# Antibody edits at a helical site on ribosome-binding factor A

A lone tyrosine, set among leucines, glutamates and a methionine, was the only aromatic residue in this largely helical site. The target was ribosome-binding factor A from Nitratiruptoraceae, possibly a single domain of the full protein, and the binder was an antibody Fv. All structures and outcomes here were computed, and none was confirmed by experiment.

Target sequence: MKPSEIKRKRQASLLRELISEAVGQLDDERLHGITVTEVDVKKGGYDADVYIDKSFYSPEEQKEILKALKKAAPLLQSYCLEMSGWFKCPKFHFKFDELLDQQKKIEDLFAKIKEEK

Starting antibody: VH: DVQLQESGPSLVKPSQTLSLTCSVTGDVISVKSLSWIRKFPGNRLEYMGYVFLGVLISYNPSLKSRISITRDTSKNQYYLDLNSVTTEDTATYYCANLPKGYWGQGTLVTVSA VL: DIVLTQSPATLSVTPGNSVSLSCRASQSILILFHWYQQKSHESPRLLIKAITQRVSGIPSRFSGSGSGTDFTLSINSVETEDFGMYFCQQSSRAPFTFGGGTKLEIK

Predicted starting complex, target first:
Amino acid sequence: MKPSEIKRKRQASLLRELISEAVGQLDDERLHGITVTEVDVKKGGYDADVYIDKSFYSPEEQKEILKALKKAAPLLQSYCLEMSGWFKCPKFHFKFDELLDQQKKIEDLFAKIKEEK
Amino acid sequence: DVQLQESGPSLVKPSQTLSLTCSVTGDVISVKSLSWIRKFPGNRLEYMGYVFLGVLISYNPSLKSRISITRDTSKNQYYLDLNSVTTEDTATYYCANLPKGYWGQGTLVTVSA
Amino acid sequence: DIVLTQSPATLSVTPGNSVSLSCRASQSILILFHWYQQKSHESPRLLIKAITQRVSGIPSRFSGSGSGTDFTLSINSVETEDFGMYFCQQSSRAPFTFGGGTKLEIK
């Protein structure tokens, strides 16, 4: 793994922890229960994708949560910059994590194939 | 550079509210968070809480029912209120910006009848 | 809360010798673990941040190491100006916590 990739993975790990703490302190109780599953710091370090577990939210709730997180993103970025002591902090782009749903669809498909014989 | 300085009473009676001020001078814009820490007799340090930009607030759960940390941006001051004090609250109180390592000089507060 | 346990409570050392100060955490800490020095009549001074990063102006004889729950501050060739209290501190999970301290004294 290249040194720059190691650095970005370390940043991602710290950001996951800091974002989780800060979101719990926001004045929007809908956000207090979210789970950050992954942070992906992009090449250059100017942007990061922040993934949220979708398991307990309807599509309508997911929409409202993303809207609230987008509004809070500059505050969260400023908090992470302060608490990390870094010279710069990436912009946050919040997304719901689709990986678990994709895994379940694949598992369900294989289960159906097995049942036929 | 940033300078932090605590001010307030050195003696408070039990059951009263302890109120302290942290004044920030120098590069005041660079101070976005302010923490309060106290050192008890015997050199034990206790983190009390912080405020970030007047928006994000975190208190030590052991103090949550008694503590309030606030900010006045027009005066570049942060405030600590600790309600219903007892002699066990006797300590040296510090304000600090922990990420950058800026600390005030500390102020001793004695809680005594 | 993450409890930080420092040992030993007091460490007596002759100047010129090397020492290691230990801090153990009750839960794993990823990165935000720090060391402070506090000399008599002074405020705490940040020495090492994020486990290993010496703060600007801190002599190279100070170094930090560790991971998970076990962390160490090492001082190579202790100088007379190094005597005082040393505290570990975590800012990984609220509430932030300090260790009980190690007193480094001349012997």

Numbering runs sequentially along each chain and follows no antibody convention. In the starting model, heavy-chain loops covered the tyrosine, target Tyr79, along with target Gln25, Leu26, Leu75, Ser78, Glu82 and Met83. Light-chain loops met target Ser13, Leu14 and Glu17. Each design was made from, and compared with, the best one so far, called the incumbent.

## Design 1: light-chain L32G

Light-chain L32G underperformed the starting antibody in silico by a wide margin. Leu32, in CDR-L1, had rested against target Leu14, an ordinary pairing of two hydrophobic side chains. With glycine there, the complex could not be modelled with confidence, so the new contacts were unknown. Glycine removes the side chain and loosens the backbone, and either effect could have been responsible. The starting antibody remained the incumbent.

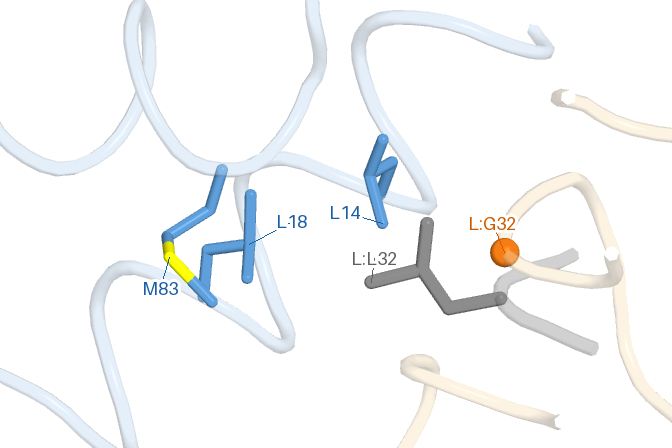
Light-chain L32G near target Leu14, Leu18 and Met83, with the old side chain in gray, the new one in orange and target residues in blue. Throughout, dashed lines are the polar contacts of just the one model drawn; the text goes by what most predictions agree on, which may be fewer bonds.

## Design 2: light-chain A94T

The design carrying light-chain A94T outperformed the incumbent in silico. Ala94, in CDR-L3, had only grazed target Glu21, whereas threonine formed both a side-chain and a backbone hydrogen bond with it. A hydroxyl is a good donor for a carboxylate, so the gain probably came from giving a nearby acid a polar partner at little cost in bulk. The edit was carried forward.

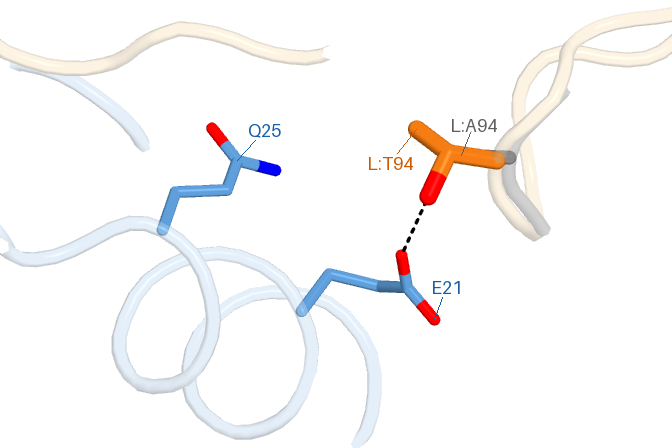
Light-chain A94T with target Glu21 and Gln25.

## Design 3: heavy-chain S58D

Heavy-chain S58D performed on a par with the incumbent. Ser58, in CDR-H2, lay just within reach of target Gln25, and aspartate stayed equally marginal. A carboxylate can accept a hydrogen bond from a glutamine amide, but none appeared, suggesting that the position was too peripheral for the added charge to matter. Serine was retained.

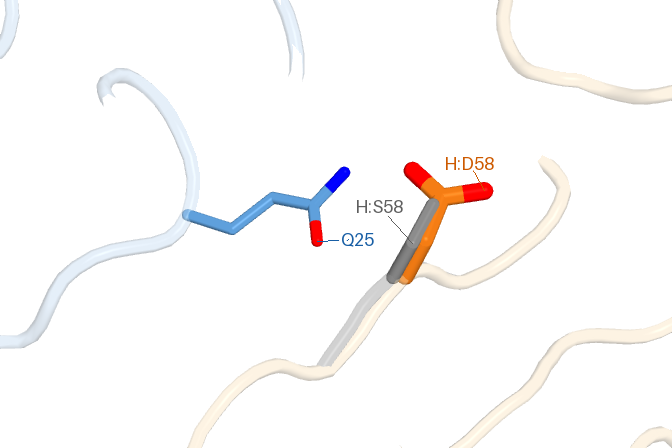
Heavy-chain S58D beside target Gln25.

## Design 4: light-chain S92L

With light-chain S92L, the antibody outperformed the incumbent in silico. Ser92, in CDR-L3, had been hydrogen-bonded to target Glu17. Leucine gave up that bond and lay against the same glutamate, while neighbouring light-chain Arg93 gained a salt bridge to it. Elsewhere, heavy-chain Ser33 lost its hydrogen bond to target Glu82, and light-chain Leu30 lost contact with target Ser13.

Glutamate has a short hydrocarbon stem as well as a charged tip. Leucine plausibly covered the stem while arginine took the tip, an arrangement that seems to have outweighed the losses. This design became the incumbent.

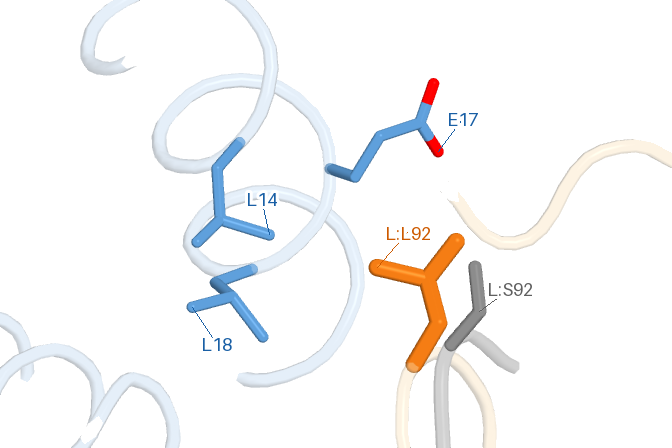
Light-chain S92L among target Leu14, Glu17 and Leu18.

## Design 5: heavy-chain V28P and light-chain R93N

Combining heavy-chain V28P with light-chain R93N made no appreciable difference in silico. Position 28, in CDR-H1, had no persistent contact with the target as either valine or proline. At light-chain position 93, the salt bridge from arginine to target Glu17 gave way to a hydrogen bond from asparagine to target Glu21. One polar interaction may have compensated for the other, though the paired edits prevented a clean reading. Neither was kept.

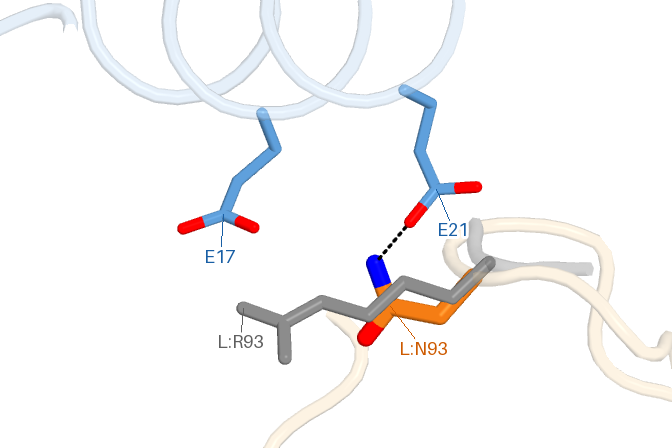
Light-chain R93N with target Glu17 and Glu21.

## Design 6: light-chain T52S

Light-chain T52S left the design level with the incumbent. This CDR-L2 position did not engage the target before or after the edit. Removing a methyl group away from the interface, while keeping the hydroxyl, would be expected to change little. The incumbent stood.

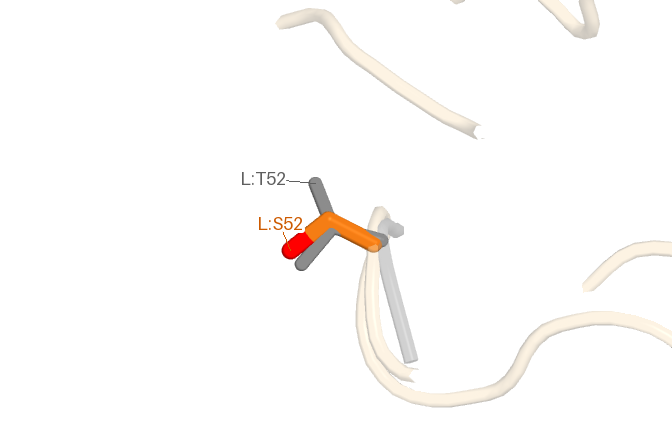
Light-chain T52S, with no target residue close enough to be drawn.

## Design 7: heavy-chain L56T

The heavy-chain L56T design underperformed severely in silico. Leu56, in CDR-H2, had nestled against target Gln25, Leu26, Leu75 and Tyr79, spanning segments that lie far apart in sequence. Threonine held on to Gln25 alone. Being shorter and partly polar, it apparently could not reach or cover the hydrophobic surface formed by the leucines and the tyrosine ring. Leucine stayed.

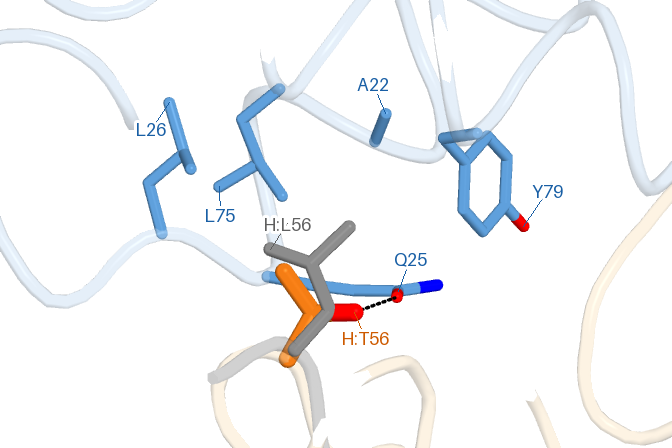
Heavy-chain L56T facing target Ala22, Gln25, Leu26, Leu75 and Tyr79.

## Design 8: heavy-chain F52R

Heavy-chain F52R greatly underperformed the incumbent in silico. Phe52, also in CDR-H2, had lain along a target helix, touching Leu75, Ser78, Tyr79 and Glu82. The arginine variant yielded no reliable placement of the antibody. Although Glu82 offered a possible charge partner, a flexible cation was presumably a poor substitute for a broad nonpolar ring against Leu75 and Tyr79. The edit was dropped.

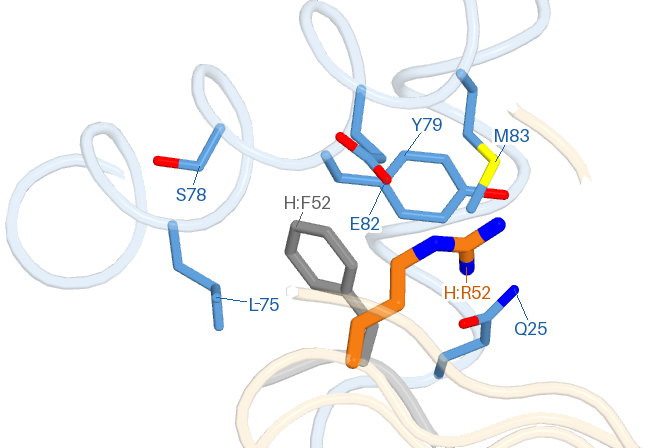
Heavy-chain F52R, with the variant laid onto the earlier design's pose, near target Leu75, Ser78, Tyr79 and Glu82.

## Design 9: heavy-chain F52S

Serine at the same position, heavy-chain F52S, underperformed heavily in silico. The ring's contacts along the helix from target Leu75 to Glu82 were again replaced by an uncertain model. Since a small neutral residue fared as poorly as a long charged one, loss of the ring was a likelier common cause than crowding or charge. The incumbent was unchanged.

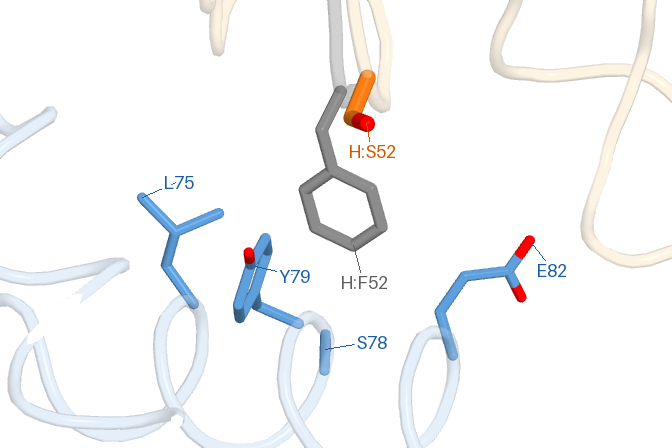
Heavy-chain F52S, with the variant laid onto the earlier design's pose, beside target Leu75, Ser78, Tyr79 and Glu82.

## Design 10: heavy-chain I57Y and P99K

Together, heavy-chain I57Y and P99K roughly matched the incumbent in silico. Position 57, in CDR-H2, only brushed target Gln25 with either side chain. Pro99, in CDR-H3, had leaned on target Glu82, and lysine preserved that contact while adding a salt bridge. Heavy-chain Ser33 regained its hydrogen bond to Glu82, but heavy-chain Lys100 lost its salt bridge there. The glutamate seems mostly to have exchanged one lysine for another, which would explain the lack of net gain. Neither edit was adopted.

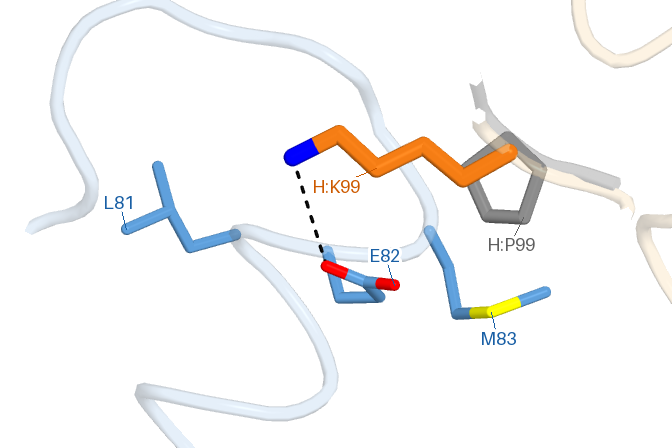
Heavy-chain P99K near target Leu81, Glu82 and Met83.

## Design 11: heavy-chain L56S and light-chain I31N

The pairing of heavy-chain L56S and light-chain I31N underperformed sharply in silico. Where heavy-chain Leu56 had fitted closely, serine made only glancing contact with target Gln25, Leu26 and Leu75 and no longer reached Tyr79. In CDR-L1, the change from Ile31 to asparagine left just a faint contact with target Leu14.

Both edits put polar groups against hydrophobic surface. The earlier threonine result suggested that losing Leu56 could account for the decline by itself, so the cost of I31N remained unknown. Both were discarded.

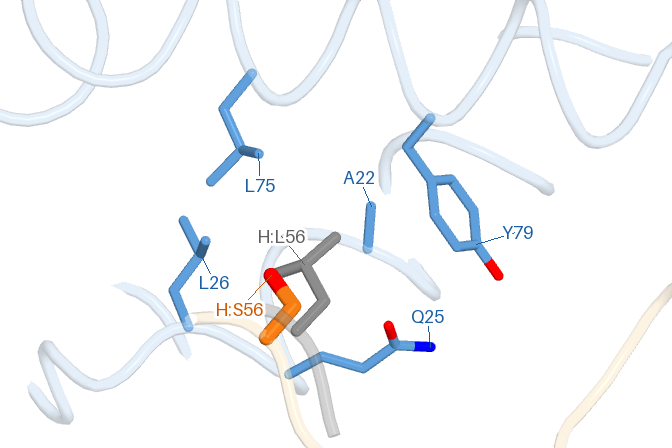
Heavy-chain L56S opposite target Ala22, Gln25, Leu26, Leu75 and Tyr79.

## Design 12: heavy-chain S33M and light-chain I29V

Heavy-chain S33M with light-chain I29V outperformed the incumbent in silico. Ser33, in CDR-H1, had been only weakly in touch with target Glu82, whereas methionine settled against target Tyr79 and Met83. Light-chain Phe96 also gained contact with Met83. Light-chain position 29, in CDR-L1, stayed clear of the target as isoleucine and as valine.

A long, flexible, nonpolar side chain suits the space beside an aromatic ring and another methionine. The contacts therefore pointed toward S33M, but neither edit was tested alone, and an indirect effect of I29V could not be excluded. Both passed into the new incumbent.

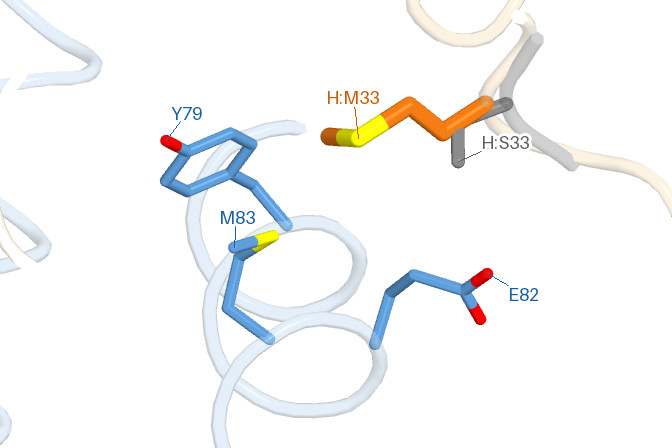
Heavy-chain S33M with target Tyr79, Glu82 and Met83.

## Design 13: heavy-chain F52L and light-chain I31L

A design bearing heavy-chain F52L and light-chain I31L underperformed in silico. Leucine at heavy-chain position 52 kept the contact with target Tyr79 but lost Leu75, Ser78 and Glu82, and light-chain Leu31 no longer held target Leu14. Heavy-chain Tyr50 lost its hydrogen bond to target Tyr79 and its packing with Gln25, while heavy-chain Leu53 came away from target Leu75.

New contacts formed from heavy-chain Met33 to target Glu82, heavy-chain Ser58 to target Gln25, and light-chain Thr94 to target Glu21, but they did not make up the difference. Both edits preserved hydrophobicity, so shape and size probably mattered too, although their separate costs were unresolved. The incumbent held.

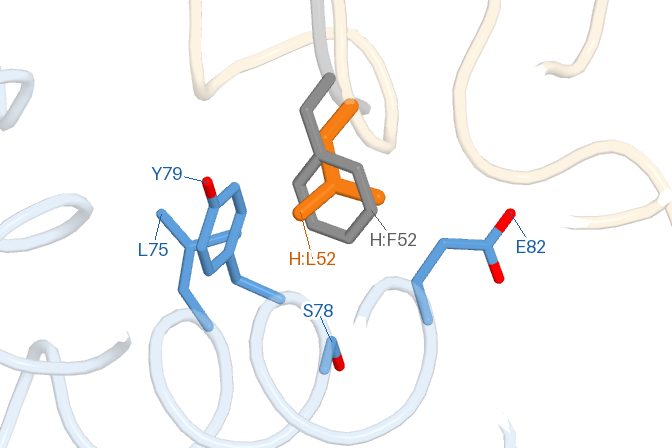
Heavy-chain F52L alongside target Leu75, Ser78, Tyr79 and Glu82.

## Design 14: heavy-chain Y50V and light-chain L32F

In silico, heavy-chain Y50V plus light-chain L32F underperformed by a large margin. Tyr50, in CDR-H2, had both packed against and hydrogen-bonded to target Gln25 and Tyr79, and valine engaged neither. Light-chain Phe32 maintained the contacts that leucine had made with target Leu14 and Leu18. Heavy-chain Ser58 gained contact with target Gln25, but light-chain Leu92 and Arg93 lost their packing against target Glu17 and Glu21, respectively.

Removing the tyrosine's ring and hydroxyl was the most visible loss. However, the bulkier Phe32 might have disturbed nearby CDR-L3, so the decline could not be assigned to one edit. Neither was carried forward.

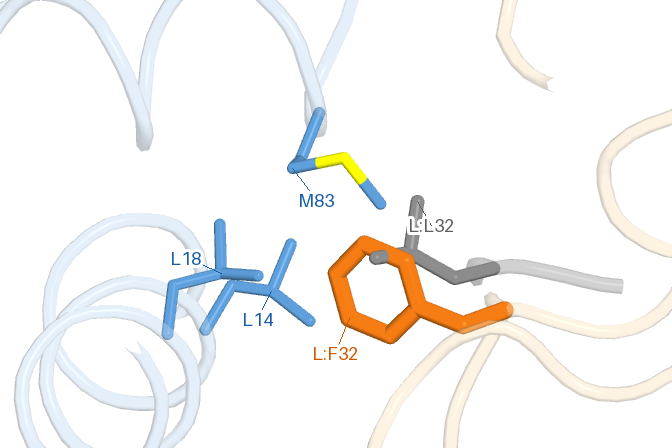
Light-chain L32F near target Leu14, Leu18 and Met83.

## Design 15: heavy-chain F52N

Heavy-chain F52N underperformed drastically in silico. Asparagine made no lasting target contact in place of the ring's hold on Leu75, Ser78, Tyr79 and Glu82, and the antibody shifted on the target. Heavy-chain Met33 and Tyr50 lost their packing against target Tyr79, and heavy-chain Lys100 lost its salt bridge to target Glu82. With the arginine and serine results, this suggested that Phe52 helped position the whole interface. Phenylalanine was retained.

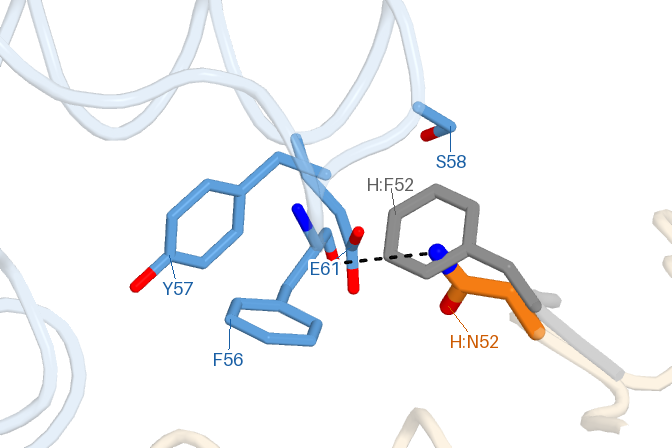
Heavy-chain F52N, with the old binder laid onto the new pose, near target Phe56, Tyr57, Ser58 and Glu61.

## Design 16: heavy-chain P99I

No clear difference from the incumbent emerged with heavy-chain P99I. Isoleucine kept proline's contact with target Glu82 and extended to Met83, a suitable nonpolar partner. Meanwhile, heavy-chain Lys100 lost its salt bridge to Glu82, and heavy-chain Leu53 lost contact with target Leu75. The gains and losses may have cancelled, and proline stayed.

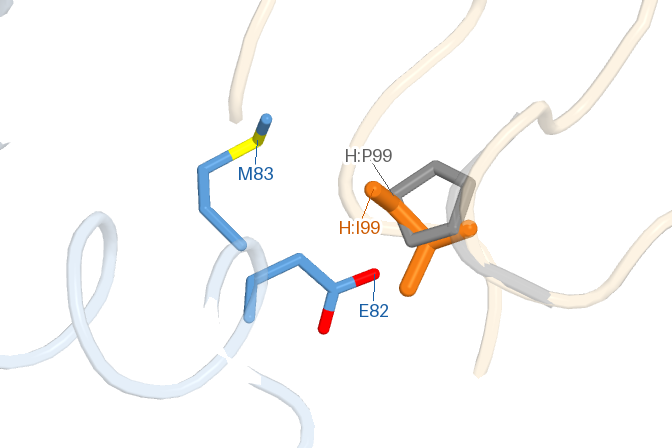
Heavy-chain P99I beside target Glu82 and Met83.

## Design 17: heavy-chain P99L

Heavy-chain P99L came out about even with the incumbent in silico. Leucine likewise added target Met83 to the existing Glu82 contact. The heavy-chain Lys100 salt bridge disappeared again, as did contact between light-chain Leu30 and target Glu17. Every replacement tried for Pro99 was accompanied by loss of that salt bridge, hinting that proline's rigid backbone helped aim the adjacent lysine. The edit was not kept.

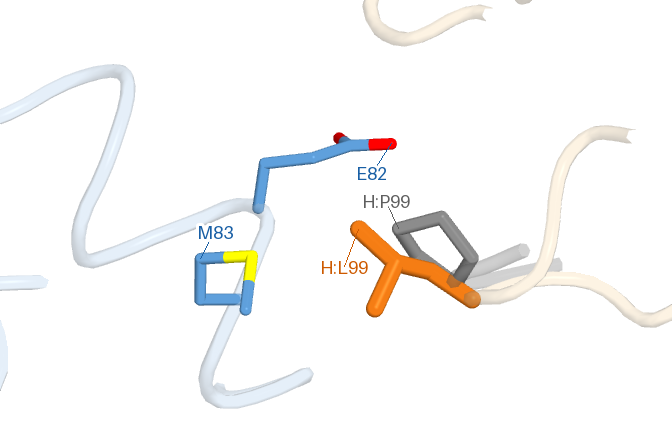
Heavy-chain P99L beside target Glu82 and Met83.

## The final antibody

Design 12 was the best overall. It carried heavy-chain S33M and light-chain I29V, S92L and A94T, had a confidently predicted interface, and far outperformed the starting antibody in silico.

Final antibody: VH: DVQLQESGPSLVKPSQTLSLTCSVTGDVISVKMLSWIRKFPGNRLEYMGYVFLGVLISYNPSLKSRISITRDTSKNQYYLDLNSVTTEDTATYYCANLPKGYWGQGTLVTVSA VL: DIVLTQSPATLSVTPGNSVSLSCRASQSVLILFHWYQQKSHESPRLLIKAITQRVSGIPSRFSGSGSGTDFTLSINSVETEDFGMYFCQQSLRTPFTFGGGTKLEIK

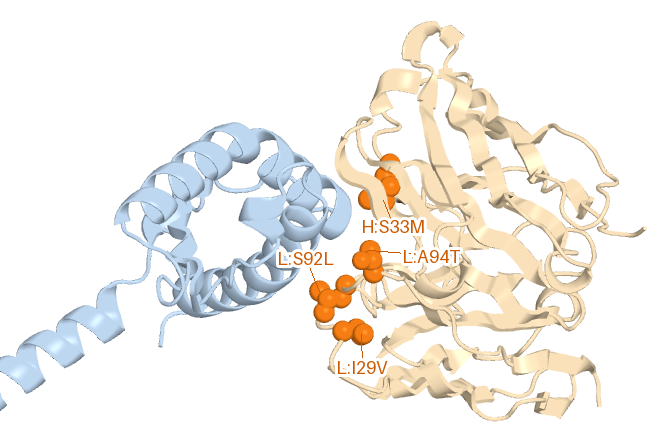
The whole final complex, with the target in pale blue, the binder in pale orange and side chains that differ from the start as orange spheres.

## What this target wants from a binder

The predictions favored broad hydrophobic coverage around target Leu75 and Tyr79. That meant an aromatic ring at heavy-chain position 52 and a leucine-sized nonpolar side chain at heavy-chain position 56, which also reached target Leu26. Heavy-chain Tyr50 supplied packing and hydrogen bonds to target Gln25 and Tyr79, and heavy-chain Met33 covered Tyr79 and Met83, though neither position was tested alone. Target Leu14 and Leu18 were best served by keeping CDR-L1 hydrophobic, with a substantial side chain at light-chain position 32.

At the glutamates, the models favored a hydroxyl donor at light-chain position 94 for target Glu21, and leucine at light-chain position 92 against target Glu17, with Arg93 meeting the charge. Heavy-chain Lys100 paired with target Glu82, but designs lacking either salt bridge could hold level when other contacts formed.

The edits to avoid, on these predictions, were polar or charged replacements for heavy-chain Phe52, small polar replacements for heavy-chain Leu56, and glycine at light-chain position 32. Little was gained from the edits tried at heavy-chain positions 28, 57, 58 and 99 or light-chain positions 52 and 93.